The target is an RNA-binding protein from Comamonadaceae.

Target sequence: MNTLSVDASMRAMIGGAFYPTGHTMVMFASEHAAREAARQLAASGHDGEVYLAPPSVVLTEIAPTVHDADQPLPSIGTDAATAREFIQLAHDGQTGLLVQTRNAAQLETLQALLQHTPYTLARRYGQLVIEDL

Starting minibinder: SRRRYRLGWDFFFRLLYEQAREAGGEEEFLELARKYTRIRRRRLSPREEFEALRDFFLESRELFRRRSGDPEVLRFLEEKIRAAEESIRELEQ

Computed backbone of the complex, before any changes:
Amino acid sequence: MNTLSVDASMRAMIGGAFYPTGHTMVMFASEHAAREAARQLAASGHDGEVYLAPPSVVLTEIAPTVHDADQPLPSIGTDAATAREFIQLAHDGQTGLLVQTRNAAQLETLQALLQHTPYTLARRYGQLVIEDL
Amino acid sequence: SRRRYRLGWDFFFRLLYEQAREAGGEEEFLELARKYTRIRRRRLSPREEFEALRDFFLESRELFRRRSGDPEVLRFLEEKIRAAEESIRELEQ
Repeated sequence: MNTLSVDASMRAMIGGAFYPTGHTMVMFASEHAAREAARQLAASGHDGEVYLAPPSVVLTEIAPTVHDADQPLPSIGTDAATAREFIQLAHDGQTGLLVQTRNAAQLETLQALLQHTPYTLARRYGQLVIEDL
Repeated sequence: SRRRYRLGWDFFFRLLYEQAREAGGEEEFLELARKYTRIRRRRLSPREEFEALRDFFLESRELFRRRSGDPEVLRFLEEKIRAAEESIRELEQ
């Protein structure tokens, strides 16, 4: 299992913000919990990429890609708030797991795991929507 | 509910705002953003939300075409328009 390194495919092409379409970010209270969840995903047959994002990785790889809300735009609550949730949880010591969920089987495997595994929050990135799991 | 969705409006507004400012279209884009924020203040059905999002991307595409926007911006908008149209069709069935 590789540590998360945010590349162009995980960023919105124009703005560079973290938006990993086809993936789900899950935040866990500890690195141990995240690593155990990754092991259980593999044991359950999940065939996609899974990346570990300890607090330092979230803060070095994701936080720099997020633009603040100090622009003169109307605020409506969105995906920028979602990325800030990950950043705040990382400041609190939480570890992320970025799980490929590009098809129904990958998603169902993750959802089944999360029904029996404690986690803080999970956000699935689609082309136009972010889904709360 | 496990199936709750949020559309990425704020993300799209912020992303495209920076590109519009670089292209000299800042005020035009802010008017679009305000227009679609007013539309969203009403509780929209899922179909109505995707229709609004499609329309926002269409108007944004015309803005960037007029301002000679980056080809990557135009390709991004075309991808999002297609995705919104697909979502609308799925909800019609």

All structures and effects on binding described here are computed predictions, not laboratory measurements.

Trial 1. What does leucine in place of Arg14 do in the binder's first helix?

Result: The design is far less likely to bind, by the model, so the starting sequence remains the baseline. Arg14 rests against target Ala69 and Leu73, near the like charge of target Arg84. The variant cannot be placed reliably on the target, so contacts do not explain the loss.

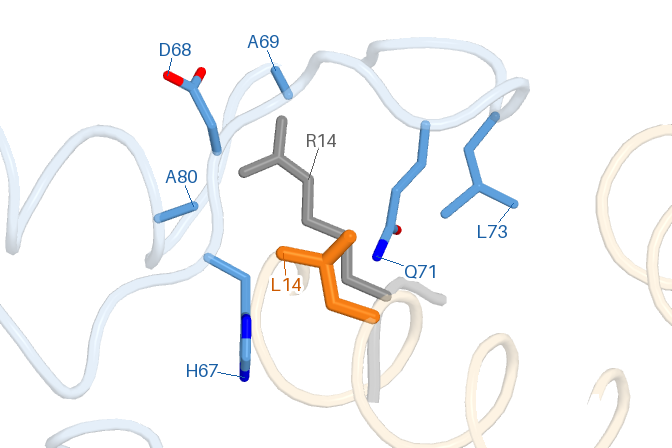
Leucine (orange) in place of Arg14 (gray), overlaid on the earlier design's pose, with target residues including Ala69 and Leu73 in blue. Only one of the repeated predictions is pictured each time, with dashes for its possible hydrogen bonds; the description keeps to bonds found in a majority of the models.

Trial 2. What about leucine in place of Gly8, in the loop after the binder's strand?

Result: This change is predicted to stabilize the complex and joins the baseline. Leucine keeps glycine's backbone hydrogen bond to target Leu128 and adds contacts with target Tyr19, Thr78, Leu128, Val129 and Ile130. It probably fills a largely hydrophobic space that glycine leaves empty.

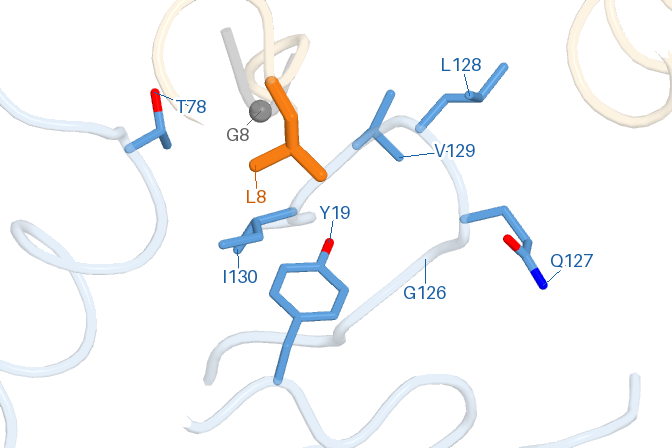
Leucine in place of Gly8, with target Tyr19, Thr78, Leu128 and Ile130.

Trial 3. How does valine in place of Arg6 fare in the binder's strand?

Result: By the model, binding becomes more likely, and Val6 is carried forward. A salt bridge to target Asp132 disappears, while the backbone hydrogen bond to target Ile130 stays. Relief of repulsion from target Arg123, along with valine's preference for strands, may outweigh the lost bridge.

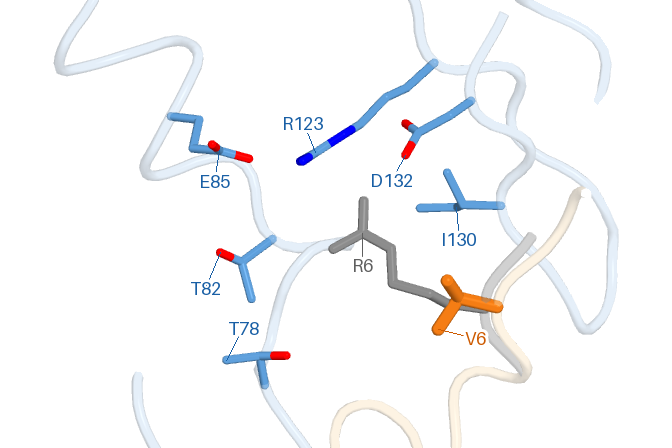
Valine in place of Arg6, with target Arg123, Ile130 and Asp132.

Trial 4. What follows from histidine in place of Arg21 and threonine in place of Leu30, in the binder's first and second helices?

Result: The pair is predicted to destabilize the complex greatly, and the baseline stands. Neither residue at position 21 contacts the target steadily. Leu30 lies against target Pro72 and Leu73, whereas the smaller, polar threonine only grazes Leu73. Binder Asp10 also loses hydrogen bonds to the target backbone. Lost hydrophobic contact is a plausible cause, though neither change is tested alone.

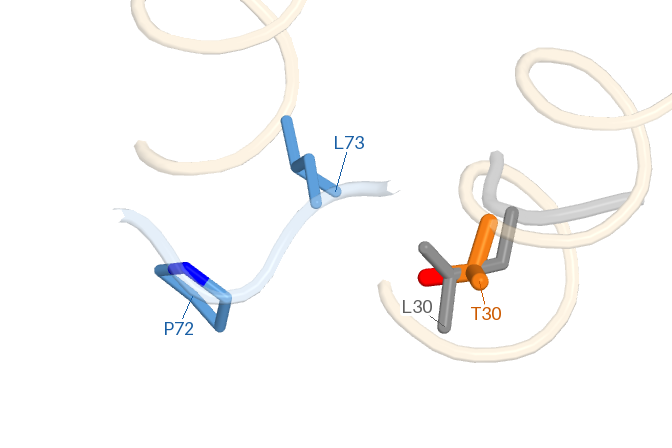
Threonine in place of Leu30, with target Pro72 and Leu73.

Trial 5. What happens with isoleucine in place of Leu7 in the binder's strand and phenylalanine in place of Lys80 in its fourth helix?

Result: The model makes this variant less likely to bind, and it is dropped. Phenylalanine still meets target Leu128 but cannot replace lysine's hydrogen bonds to target Gln127. Position 7 loosens against target Val129, and binder Leu8 loses packing with target Leu128 and Val129. Either change could be responsible.

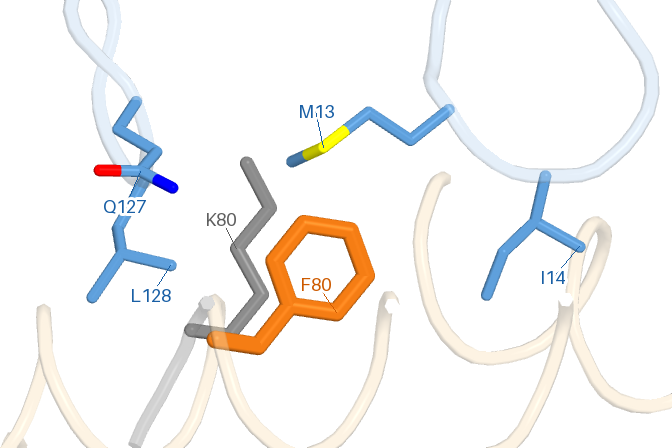
Phenylalanine in place of Lys80, with target Gln127 and Leu128.

Trial 6. What does leucine in place of binder Arg14 do on the current baseline?

Result: It is predicted to destabilize the complex, so arginine stays. Here Arg14 forms a salt bridge with target Asp79, which leucine trades for contacts with target His67 and Leu73. The bridge may matter, but it cannot explain trial 1, where the baseline lacks it.

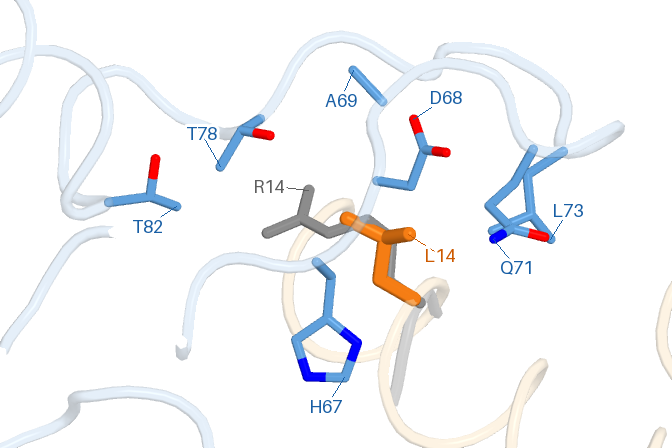
Leucine in place of Arg14, with target His67 and Leu73.

Trial 7. How about isoleucine in place of Leu8 in the binder's loop, with valine in place of Phe11 in its first helix?

Result: Binding is less likely, by the model, and neither change is kept. Isoleucine retains most of leucine's partners but loses target Ala81. Phe11 reaches target Ala17 and Tyr19, whereas valine finds no lasting contact. Losing the ring may be the greater cost, although the two effects are not separated.

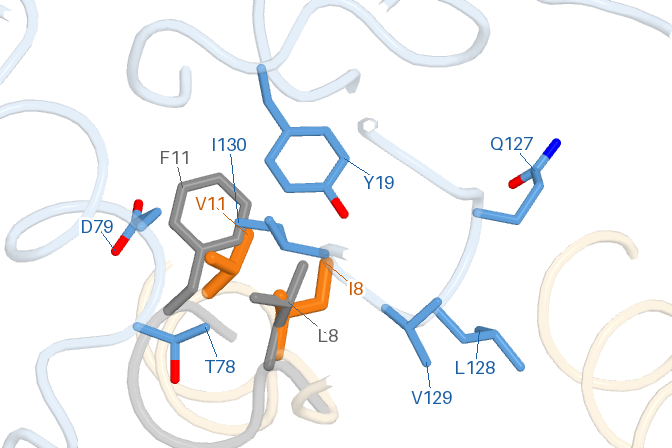
Isoleucine in place of Leu8 and valine in place of Phe11, with target Tyr19, Leu128 and Ile130.

Trial 8. What comes of tyrosine in place of Arg14 and glutamate in place of Arg21, both in the binder's first helix?

Result: Together they are predicted to destabilize the complex, leaving the baseline unchanged. Tyrosine touches target His67 but forfeits the salt bridge to target Asp79, and position 21 still has no steady partner. Binder Trp9 and Asp10 also lose contacts with target Ile76, suggesting a disturbance along the helix.

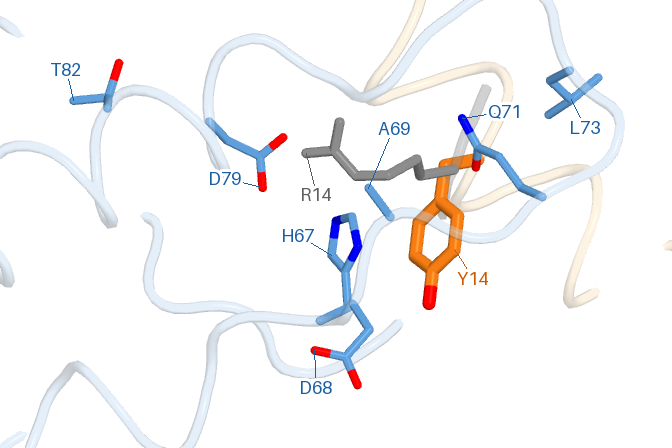
Tyrosine in place of Arg14, with target His67 and Asp79.

Trial 9. What do alanine in place of Thr37 and valine in place of Glu72 do in the binder's second and fourth helices?

Result: The design is more likely to bind, by the model, and becomes the baseline. Alanine keeps threonine's contact with target Ile76 and adds target Pro74, which binder Phe13 now reaches too. Position 72 only brushes target Met13 and Ile14, before and after. A small nonpolar residue may let the target loop settle closer, but the credit belongs to the pair.

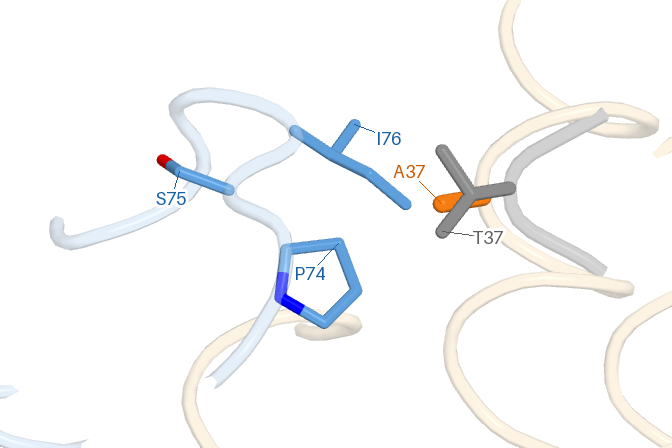
Alanine in place of Thr37, with target Pro74, Ser75 and Ile76.

Trial 10. What about glutamate in place of Arg4 in the binder's strand and isoleucine in place of Ala83 in its fourth helix?

Result: The prediction is a less stable complex, so both are set aside. Position 4 loses its backbone hydrogen bond to target Asp132, while position 83 keeps target Gln127 and Leu128 as neighbours. Repulsion from target Glu131 and Asp132 may contribute.

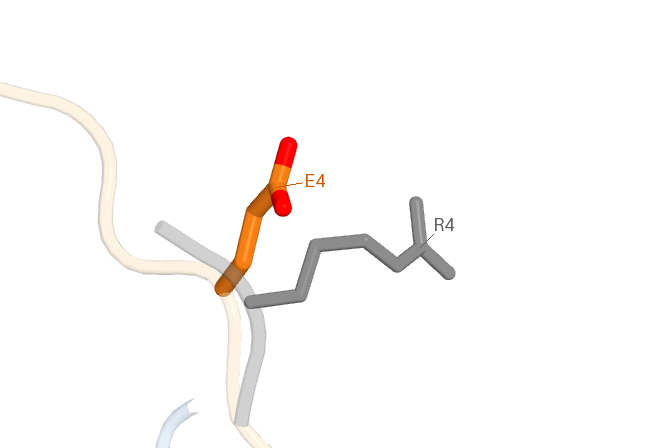
Glutamate in place of Arg4, with no target residue near enough to be drawn.

Trial 11. How does the binder fare with aspartate in place of Arg4 in its strand and leucine in place of Tyr17 in its first helix?

Result: It is less likely to bind, by the model, and the baseline holds. Aspartate preserves the backbone bond to target Asp132, though it puts negative charge nearby. Tyr17 spans target Gln71, Pro72 and Leu73, while leucine reaches only Pro72. Charge, reduced coverage or both could account for the loss.

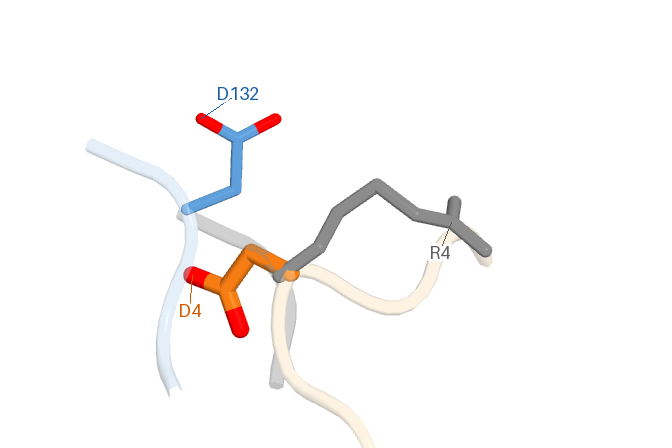
Aspartate in place of Arg4, with target Asp132.

Trial 12. What is the effect of isoleucine in place of Leu16 in the binder's first helix?

Result: Predicted stability is about the same, and the baseline keeps leucine. Both side chains merely skim target Ile14, so this conservative change probably has little to disturb.

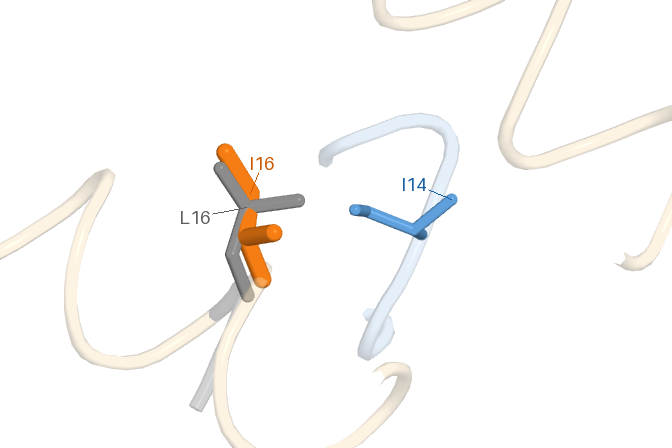
Isoleucine in place of Leu16, with target Ile14.

Trial 13. What happens with glutamate in place of Leu15 in the same helix?

Result: The change is predicted to destabilize the complex and is not kept. Glutamate still contacts target Ile14 and adds a hydrogen bond to target His67, while binder Phe11 loses target Ala81. The new bond may not repay the cost of placing charge beside a hydrophobic residue.

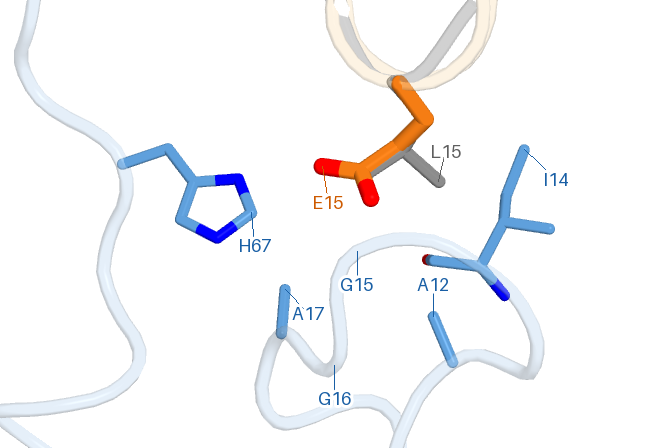
Glutamate in place of Leu15, with target Ile14 and His67.

Trial 14. How does phenylalanine in place of Tyr17 fare in the binder's first helix?

Result: By the model, binding is far less likely, so tyrosine stays. Without its hydroxyl, the ring keeps target Pro72 and Leu73 but loses target Gln71. Further away, binder Trp9 and Asp10 lose backbone hydrogen bonds to target Thr78. The hydroxyl may help position this whole target loop.

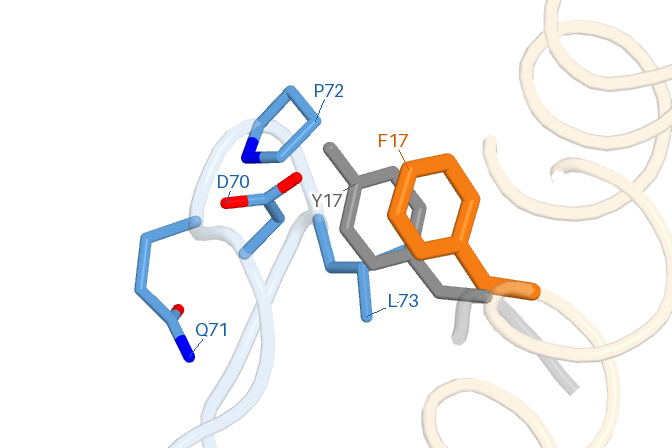
Phenylalanine in place of Tyr17, with target Gln71, Pro72 and Leu73.

Trial 15. What follows from threonine in place of Trp9 and phenylalanine in place of Leu30, in the binder's first and second helices?

Result: A large destabilization is predicted, and neither is adopted. Position 9 gives up target Ile76 and Thr78 for target Ile130. Position 30 keeps target Leu73 but loses target Pro72, and binder Leu8 parts from target Tyr19 and Ala81. Both changes may loosen the hold on the target loop, in unknown shares.

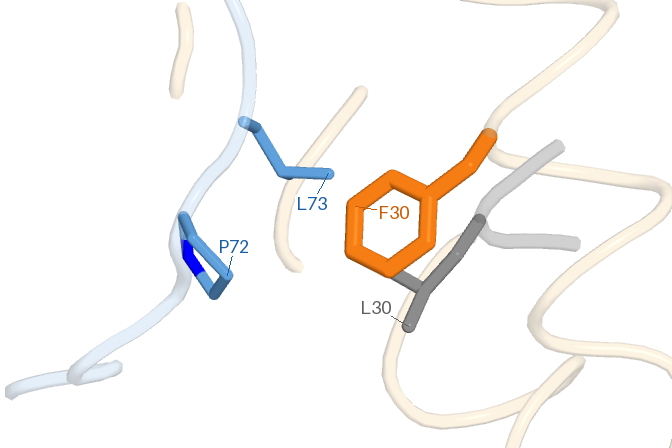
Phenylalanine in place of Leu30, with target Pro72 and Leu73.

Trial 16. What does proline in place of Asp10 do near the start of the binder's first helix?

Result: It is predicted to destabilize the complex severely, and the baseline is retained. Asp10 forms hydrogen bonds with target Ser75 and the backbone of target Ile76, Gly77 and Thr78. Proline makes only glancing contact, and binder Arg14 loses its salt bridge. With neither a carboxylate nor a backbone amide hydrogen, proline presumably cannot sustain this network.

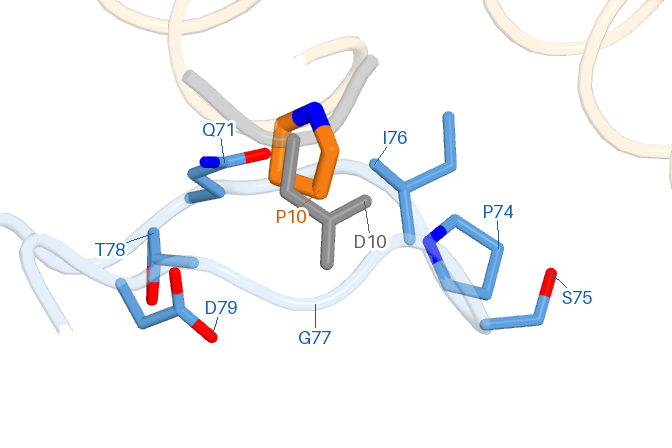
Proline in place of Asp10, with target Ser75, Ile76, Gly77 and Thr78.

The best design overall comes from trial 9 and carries Val6, Leu8, Ala37 and Val72. By the model, it is far more likely to bind than the starting design, and its interface is predicted with confidence.

Final sequence: SRRRYVLLWDFFFRLLYEQAREAGGEEEFLELARKYARIRRRRLSPREEFEALRDFFLESRELFRRRSGDPVVLRFLEEKIRAAEESIRELEQ

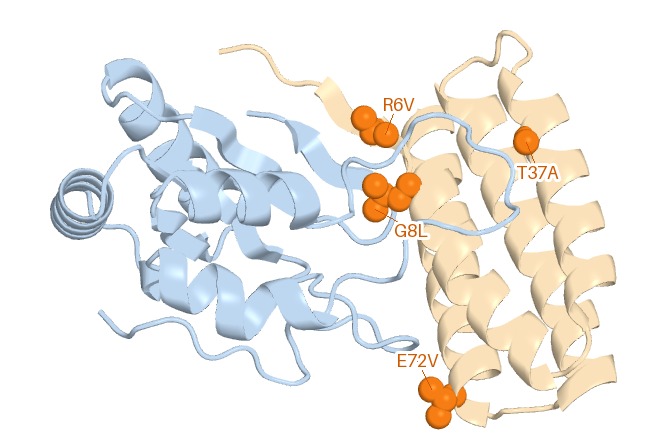
The whole final complex, with the target pale blue, the binder pale orange and side chains that differ from the start as orange spheres.

For this target, the predictions favor a binder strand and adjoining loop that pair with the target backbone from Leu128 to Asp132. They prefer valine to arginine at binder position 6, and leucine to glycine at position 8, beside target Tyr19.

Along the target loop from Gln71 to Asp79, they favor a hydrogen-bonding aspartate at binder position 10, arginine at 14 and tyrosine, with its hydroxyl, at 17. Nonpolar Leu15 suits target Ile14. Paired changes give less direct support for the binder's aromatic Trp9 and Phe11, aliphatic Leu30, small Ala37 and hydrogen-bonding Lys80.

The predictions argue against proline at binder position 10, leucine at 14, glutamate at 15, phenylalanine at 17 and, more tentatively, an acidic side chain at 4.